Q: The target is a TSCPD domain-containing protein from the Asgard group: MTETEYTYNPADGTDTCKISFNFELIEEEGKIIIKQLTIDGEKGCIGHNKSISLLVRDRVIQDLPIEELKEAGCKRASSCSQELAKALELLLKSRNELLE

The starting antibody Fv, numbered sequentially along each chain, is: VH: QVQLQQSDAELVKPGASVKISCKASGYTFTNHRIHWAKQKPEQGLEWIGYINPEDGDTKYNEKFKGKATLTADKSSSTAYMQLNSLTSEDSAVYFCKRGKGTHWGQGTTLTVSS VL: DIQMTQSPASLSVSVGETVTITCRASENIGYFLAWYQQKQGKSPQLLVYAGYFLLDGVPSRFSGSGSGTQYSLKINSLQSEDFGSYYCQHHEGGTWTFGGGTRLEIK

Computed backbone of the complex, before any changes:
């Protein structure tokens, strides 16, 4: 069982809070589990980002409501929730294209 | 379990054509694309293209359009790659791969020699 | 068309050393990057998917990293069974582009 560190940064040209998503992940029997998420950056919503980090701990990313997270907007063109959805979707889409 | 069994090595003359087969077993053949790749001695892998056995849809690397033709036979669960107008540059090992999963064919060596 | 430039083309190293193999893509490939190992006379074997994740059974001395246009495969403390060739692959949308390969040989 190998622990993987995955960092996602929103694209430079997108109107976001410019925060980094730092995941510590493991894979067990095809399930990718978030052992920890750390969201770094000065411009984010601190309470919201801390809440997301706590709520996703030990969750299987395949079970997360990624499609609903895409709809969780804010005043920016792409919210932290929408960027989280992009981070998870990129990972799953790449994995699933090769393996499933 | 999933297996891709390729046809035996071929020794052919320049100008000829050859048809390499890839017989699939252990899964529903029409559910997965079959990709093909070329590997010349001491050189890297080159993607040739894929075929979707369900509807025959194909996509080719531009470098291999006109050189390779991909087909599939649902009844025998076999994918084929035909190579035309062979030259020494076509001498290589050719692999098939199921688009999803970790399974490759064992490779088919093609030698084009006068 | 996306081009993948892999470096180095070959390395001569000793057991116990650490190596890094790099692939550069001509455009952002968004973690649709895999690494393969190929032993002589064998089919390629998947090691890393999504740029980062080891396939089950791959030793933890292997690690993937990178983002955007640059990705690396690192092998810590090489073992004798690690010698062979390594390839990166971009695969988004079902079309594949392989890097040129890295041959890893015993010094």
């Amino acid at each position: 069982m190998t622990e993987t560190e995955y960092t996602y940064n929103p694209a430079d040209g997108t109107d976001t809070c410019k925060i980094s998503f730092n995941f510590e992940l493991i894979e067990e029997e095809g399930k990718i589990i978030i052992k920890q998420l750390t969201i770094d950056g000065e411009k984010g919503c601190i309470g919201h980002n801390k809440s997301i980090s706590l709520l996703v701990r030990d969750r299987v990313i395949q079970d997360l409501p990624i499609e609903e997270l895409k709809e969780a907007g804010c005043k920016r063109a792409s919210s932290c929730s929408q960027e989280l959805a992009k981070a998870l979707e990129l990972l799953l889409k790449s994995r699933n294209e090769l393996l499933e | 379990q999933v297996q891709l069994q390729q046809s035996d090595a071929e020794l052919v003359k320049p100008g000829a054509s050859v048809k390499i087969s890839c017989k699939a077993s252990g899964y529903t053949f029409t559910n997965h694309r079959i990709h093909w790749a070329k590997q010349k001695p001491e050189q890297g892998l080159e993607w040739i293209g894929y075929i979707n056995p369900e509807d025959g849809d194909t996509k080719y690397n531009e470098k291999f359009k006109g050189k390779a033709t991909l087909t599939a036979d649902k009844s025998s669960s076999t994918a084929y790659m035909q190579l035309n107008s062979l030259t020494s540059e076509d001498s290589a090992v050719y692999f098939c791969k199921r688009g999803k999963g970790t399974h490759w064919g064992q490779g088919t060596t093609l030698t084009v020699s006068s | 068309d996306i081009q993948m430039t892999q470096s180095p083309a070959s390395l001569s190293v000793s057991v116990g050393e650490t190596v890094t193999i790099t692939c550069r893509a001509s455009e952002n490939i968004g973690y649709f990057l895999a690494w393969y190992q190929q032993k002589q006379g064998k089919s390629p074997q998947l090691l890393v998917y999504a740029g980062y994740f080891l396939l089950d059974g791959v030793p933890s001395r292997f690690s993937g990293s990178g983002s955007g246009t640059q990705y690396s495969l690192k092998i810590n403390s090489l073992q004798s069974e690690d010698f062979g060739s390594y390839y990166c692959q971009h695969h988004e949308g079902g079309t594949w582009t392989f890097g040129g390969g890295t041959r890893l040989e015993i010094k």

A: Every structure and binding effect here is a computed prediction, not a measurement.

Q: What happens in the first round, with VH G101->I in CDR-H3 and VL F32->Y in CDR-L1?

A: Predicted binding is far weaker, so the starting design remains the current lead. VH G101 originally makes a backbone-to-backbone hydrogen bond with target L98, and VL F32 lies against target K93, S94 and E97. Both mutations add bulk, which may crowd this helix. However, the variant cannot be placed reliably on the target, and neither mutation can be blamed alone.

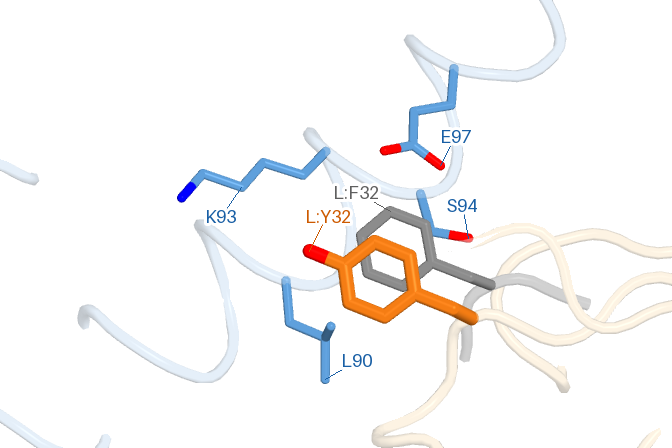
VL F32->Y, with the old side chain in gray, the new one in orange, and target L90, K93, S94 and E97 in blue. In every panel, a dashed line is a polar contact in that particular model; the text follows the consensus of the predictions, so the two can differ.

Q: What about VL G30->D in CDR-L1?

A: It is predicted to be advantageous and is carried forward. Glycine only grazes target L90, whereas aspartate rests against it, so the gain may come from extra contact surface. Nearby, VL Y31 reaches target Y8 and VL Y52 reaches target T7. VH K100 shifts its packing from target E97 to L98, and VL G94 loses a backbone hydrogen bond to target E97.

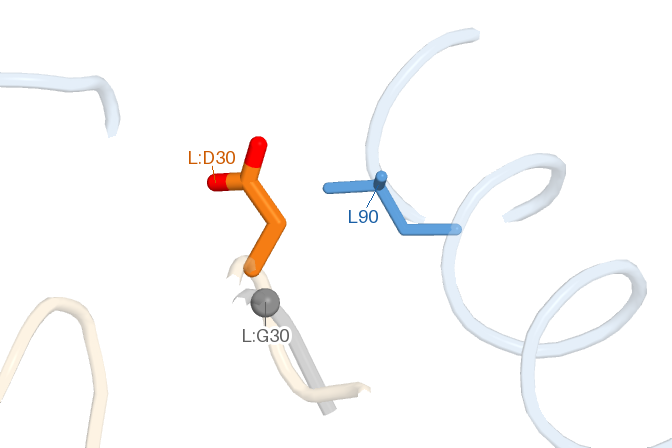
VL G30->D beside target L90.

Q: How do VL Y52->L and D56->T, both in CDR-L2, fare together?

A: Predicted binding is much stronger, and both join the current lead. The tyrosine spans target E5, Y6 and T7 on a strand, while the smaller leucine settles on Y6. VL D56 has no lasting contact, but threonine hydrogen-bonds to the backbone of target E29. Removing a negative charge near this acidic stretch may also help. VL Y31 now packs against target L91 instead of Y8, and VL Y49 gains packing against target E27. Each mutation's share of the gain is unknown.

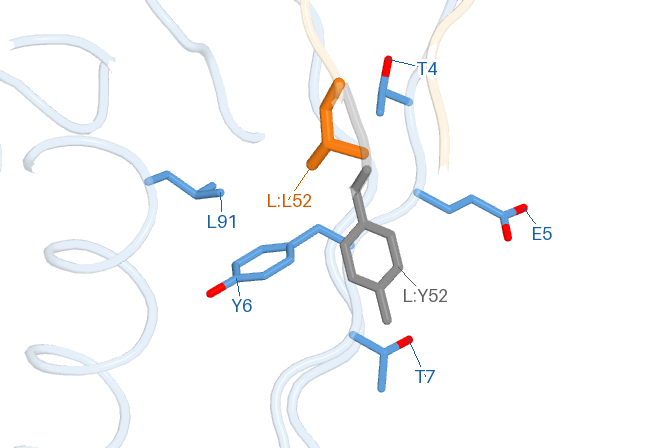
VL Y52->L with target T4, E5, Y6, T7 and L91.

Q: And VL F32->D in CDR-L1 with VL Y49->P in the framework?

A: The pair is predicted to be severely damaging and is dropped. It removes the ring lying on target K93, S94 and E97, along with a tyrosine that hydrogen-bonds to target E27 and contacts R95 and L99. No dependable bound arrangement emerges. Aspartate might repel target E97, and proline might distort the framework, but their effects cannot be separated.

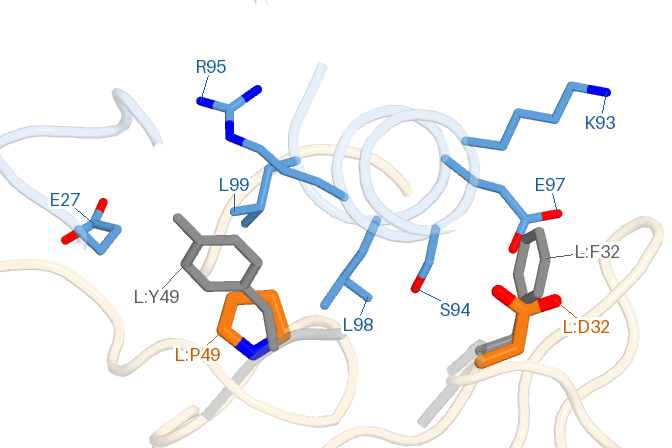
VL Y49->P and F32->D, overlaid on the earlier design's pose, with target E27, K93, S94, R95, E97, L98 and L99.

Q: What does VL H91->N do in CDR-L3?

A: Predicted binding becomes much weaker, so histidine stays. Its ring fits against target S94, E97 and L98 and hydrogen-bonds to E97. Asparagine retains only the L98 contact, and VH K100 also loses a hydrogen bond to the target E97 backbone. Although polar, asparagine probably lacks the reach and shape to both pack and bond here.

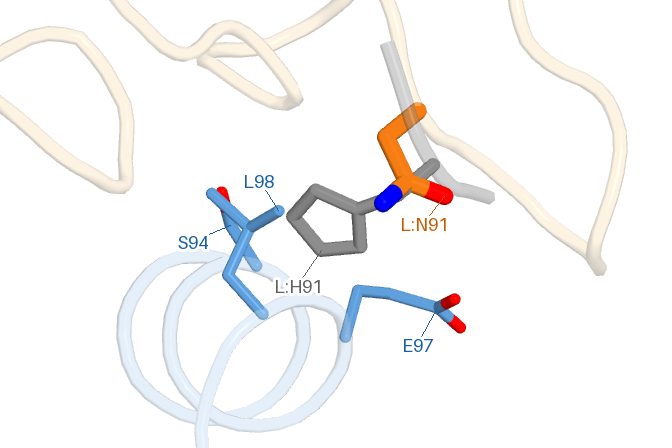
VL H91->N with target S94, E97 and L98.

Q: What if VL position 52 changes again, with L52->F?

A: That is predicted to be highly damaging, and leucine is kept. Phenylalanine touches target T4, L25 and L91 as well as Y6, leucine's partner. Yet VL Y31 loses target L91, VL Y49 loses its packing against target E27, and VH K100 loses its bond to the target E97 backbone. The larger ring may win its contacts by displacing better ones.

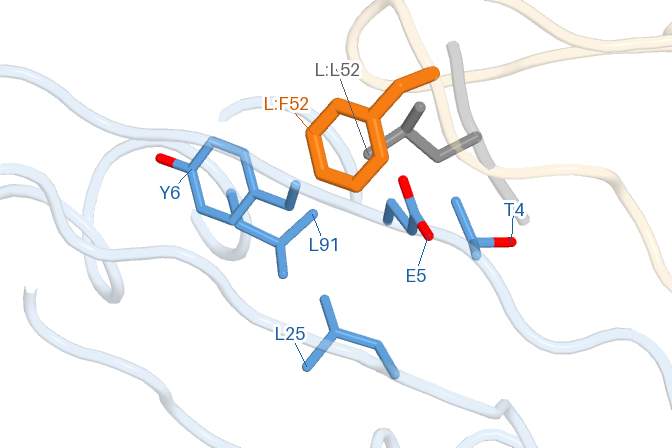
VL L52->F among target T4, E5, Y6, L25 and L91.

Q: How does the round with VL G93->N and G94->L in CDR-L3 turn out?

A: Predicted binding is about the same, and the current lead stands. VL position 93 bonds to target E97 through its backbone with either residue. VL L94 turns a glancing contact with that glutamate into packing and a backbone hydrogen bond. These gains may be offset, since target E97 loses its packing with VL H91 and its bond to VH K100.

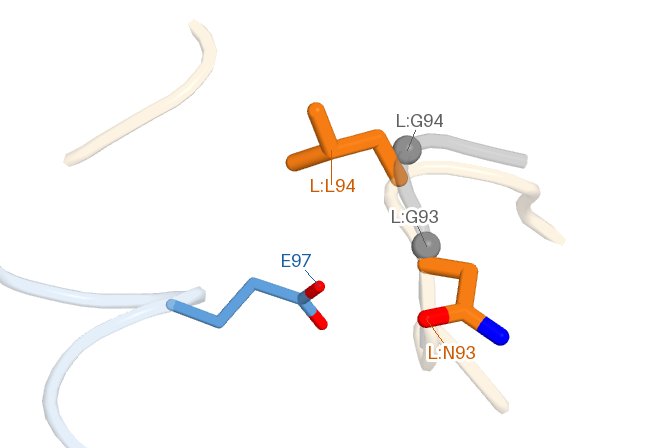
VL G93->N and G94->L next to target E97.

Q: What comes of VL F53->L in CDR-L2?

A: Predicted binding is stronger, and this variant becomes the current lead. Phenylalanine contacts target L25, E27, I32 and L91, while leucine keeps just the hydrophobic L25 and I32. New hydrogen bonds link the VL L52 backbone to target T4, and both the backbone and side chain of VL T56 to target E27. A smaller side chain plausibly lets the loop sit closer to the target strands.

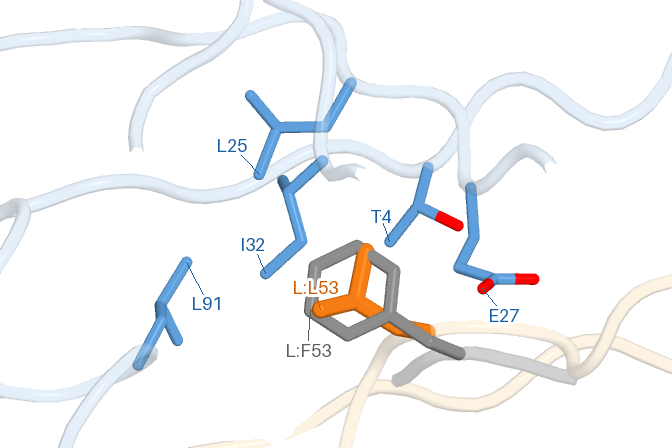
VL F53->L with target T4, L25, E27, I32 and L91.

Q: With leucine now at VL position 53, what does VL L52->F do?

A: Again predicted binding is far weaker, and the mutation is discarded. Leucine packs against target T4 and Y6, with a backbone hydrogen bond to T4. Phenylalanine adds target L25 and L91 but gives up that bond, and VL Y31 once more loses target L91. This recurring loss suggests that the two rings compete for space.

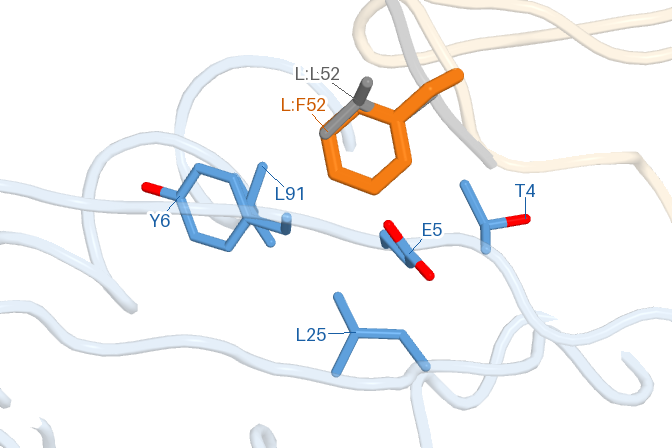
VL L52->F with target T4, E5, Y6, L25 and L91.

Q: What about VL F32->H on its own?

A: It is predicted to be very damaging, so phenylalanine remains. Histidine holds on to target K93 but loses S94 and E97, and VH K100 loses its hydrogen bonds to the backbone of target N96 and E97. The smaller, more polar ring seems unable to cover this face of the helix.

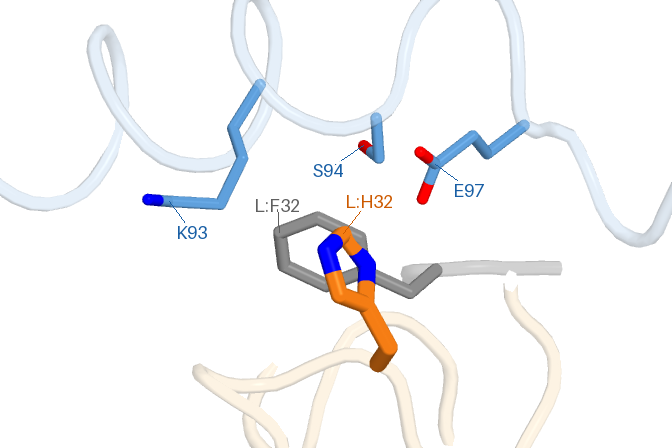
VL F32->H beside target K93, S94 and E97.

Q: How does VL L54->G in CDR-L2 compare?

A: It is predicted to be tolerated, with no clear change, and is not adopted. Leucine's contact with target T2 disappears, and glycine only brushes target E27. The backbone of VL S60 gains a hydrogen bond to target T2, while VL Y49 loses one to target E27. The leucine side chain appears dispensable.

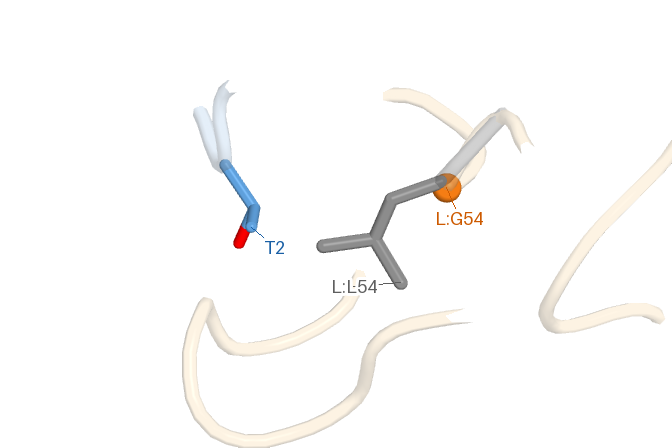
VL L54->G near target T2.

Q: And VL Y31->N in CDR-L1?

A: Predicted binding is much weaker, and tyrosine is retained. Its ring bridges target Y6 on the strand and L90 and L91 on the helix. Asparagine preserves the backbone hydrogen bond to target S94 but none of that packing, which points to the ring's importance. VL Y49 also loses its bond to target E27, and VL L53 loses target L25.

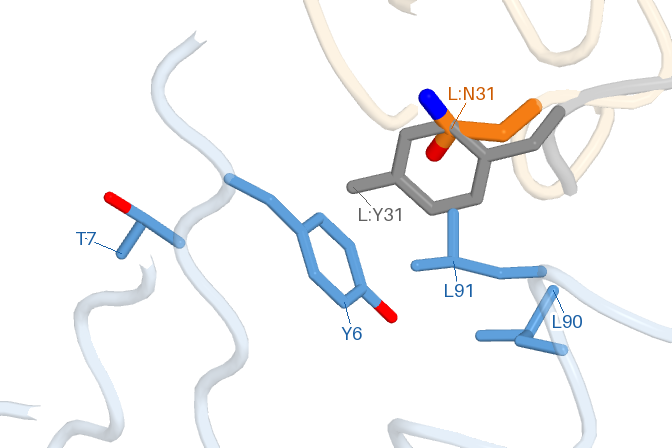
VL Y31->N with target Y6, T7, L90 and L91.

Q: What is the effect of VL G94->H in CDR-L3?

A: Predicted binding is essentially unchanged, so glycine stays. Histidine keeps the backbone hydrogen bond to target E97 and adds packing there, while VL H91 gains a bond to target S94. The contacts do not explain why these additions bring no benefit.

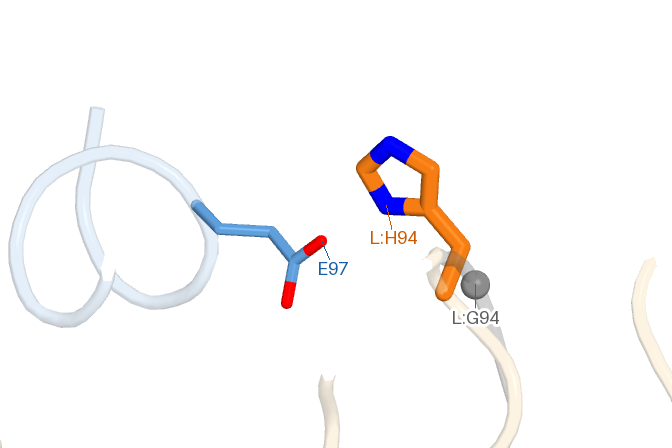
VL G94->H beside target E97.

Q: Returning to CDR-L1, what does VL Y31->K give?

A: Weaker predicted binding, leaving the current lead in place. Lysine keeps the contact with target Y6 and the backbone bond to target S94, but loses L90 and L91. Its long hydrocarbon stem may replace part of the ring, which would fit a milder penalty than asparagine's.

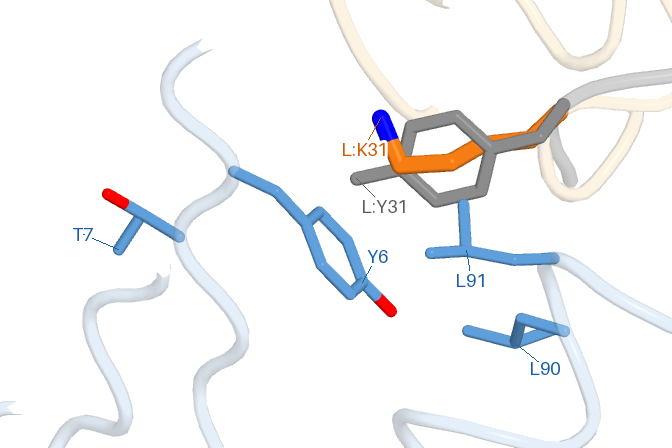
VL Y31->K with target Y6, T7, L90 and L91.

Q: How does VH G101->R in CDR-H3 fare?

A: This mutation is predicted to be damaging and is left out. Glycine's backbone hydrogen bond with target L98 is lost, and arginine merely skims target L98 and L99. Neighboring VH K100 also loses its bonds to the backbone of target N96 and E97. A large side chain probably keeps the loop from closely approaching the helix end.

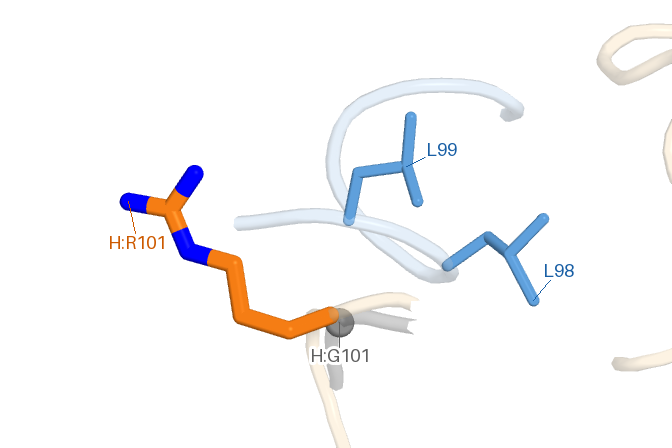
VH G101->R near target L98 and L99.

Q: What about VL E92->R in CDR-L3?

A: It is predicted to be tolerated, with binding about level, and the current lead is unchanged. Both residues make only marginal contact with target E97. Reversing the charge near a glutamate might look attractive, but this position seems too loosely engaged to benefit.

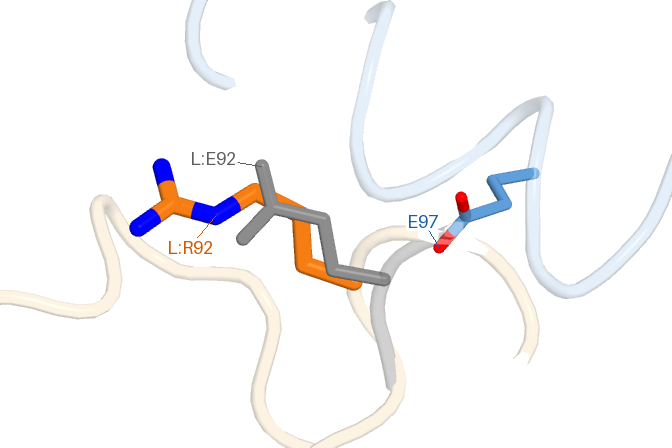
VL E92->R near target E97.

Q: Which design comes out best overall?

A: The one carrying VL G30->D, Y52->L, F53->L and D56->T, with VH unchanged. Its predicted binding is far stronger than the starting design's, and its interface is modelled with confidence.

Its sequence is: VH: QVQLQQSDAELVKPGASVKISCKASGYTFTNHRIHWAKQKPEQGLEWIGYINPEDGDTKYNEKFKGKATLTADKSSSTAYMQLNSLTSEDSAVYFCKRGKGTHWGQGTTLTVSS VL: DIQMTQSPASLSVSVGETVTITCRASENIDYFLAWYQQKQGKSPQLLVYAGLLLLTGVPSRFSGSGSGTQYSLKINSLQSEDFGSYYCQHHEGGTWTFGGGTRLEIK

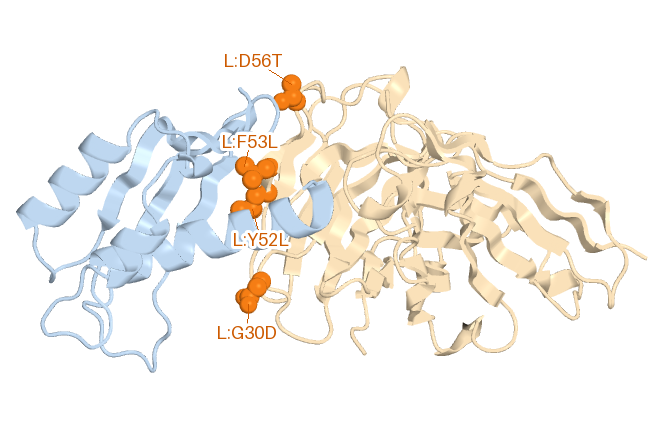
The whole final complex, with the target in pale blue, the binder in pale orange and the side chains that differ from the start as orange spheres.

Q: What does this target want from a binder?

A: Along the target helix, the predictions favor keeping specific rings: VL Y31 bridging target Y6, L90 and L91, VL F32 covering target K93, S94 and E97, and VL H91 packing and bonding at target E97. They prefer aspartate to glycine at VL position 30. At the helix end, they favor glycine at VH position 101, with VH K100 bonding to the target backbone.

Against the target strands, they favor leucine over phenylalanine at VL positions 52 and 53. VL T56 and Y49 offer hydroxyl groups near target E27, though neither is tested alone. VL positions 54 and 92 to 94 accept the substitutions tried without gain.

The predictions argue against replacing the helix-facing rings with smaller or more polar groups, or adding bulk at VL position 52 or VH position 101. A mutation's new contacts need to be weighed against those it takes from its neighbors.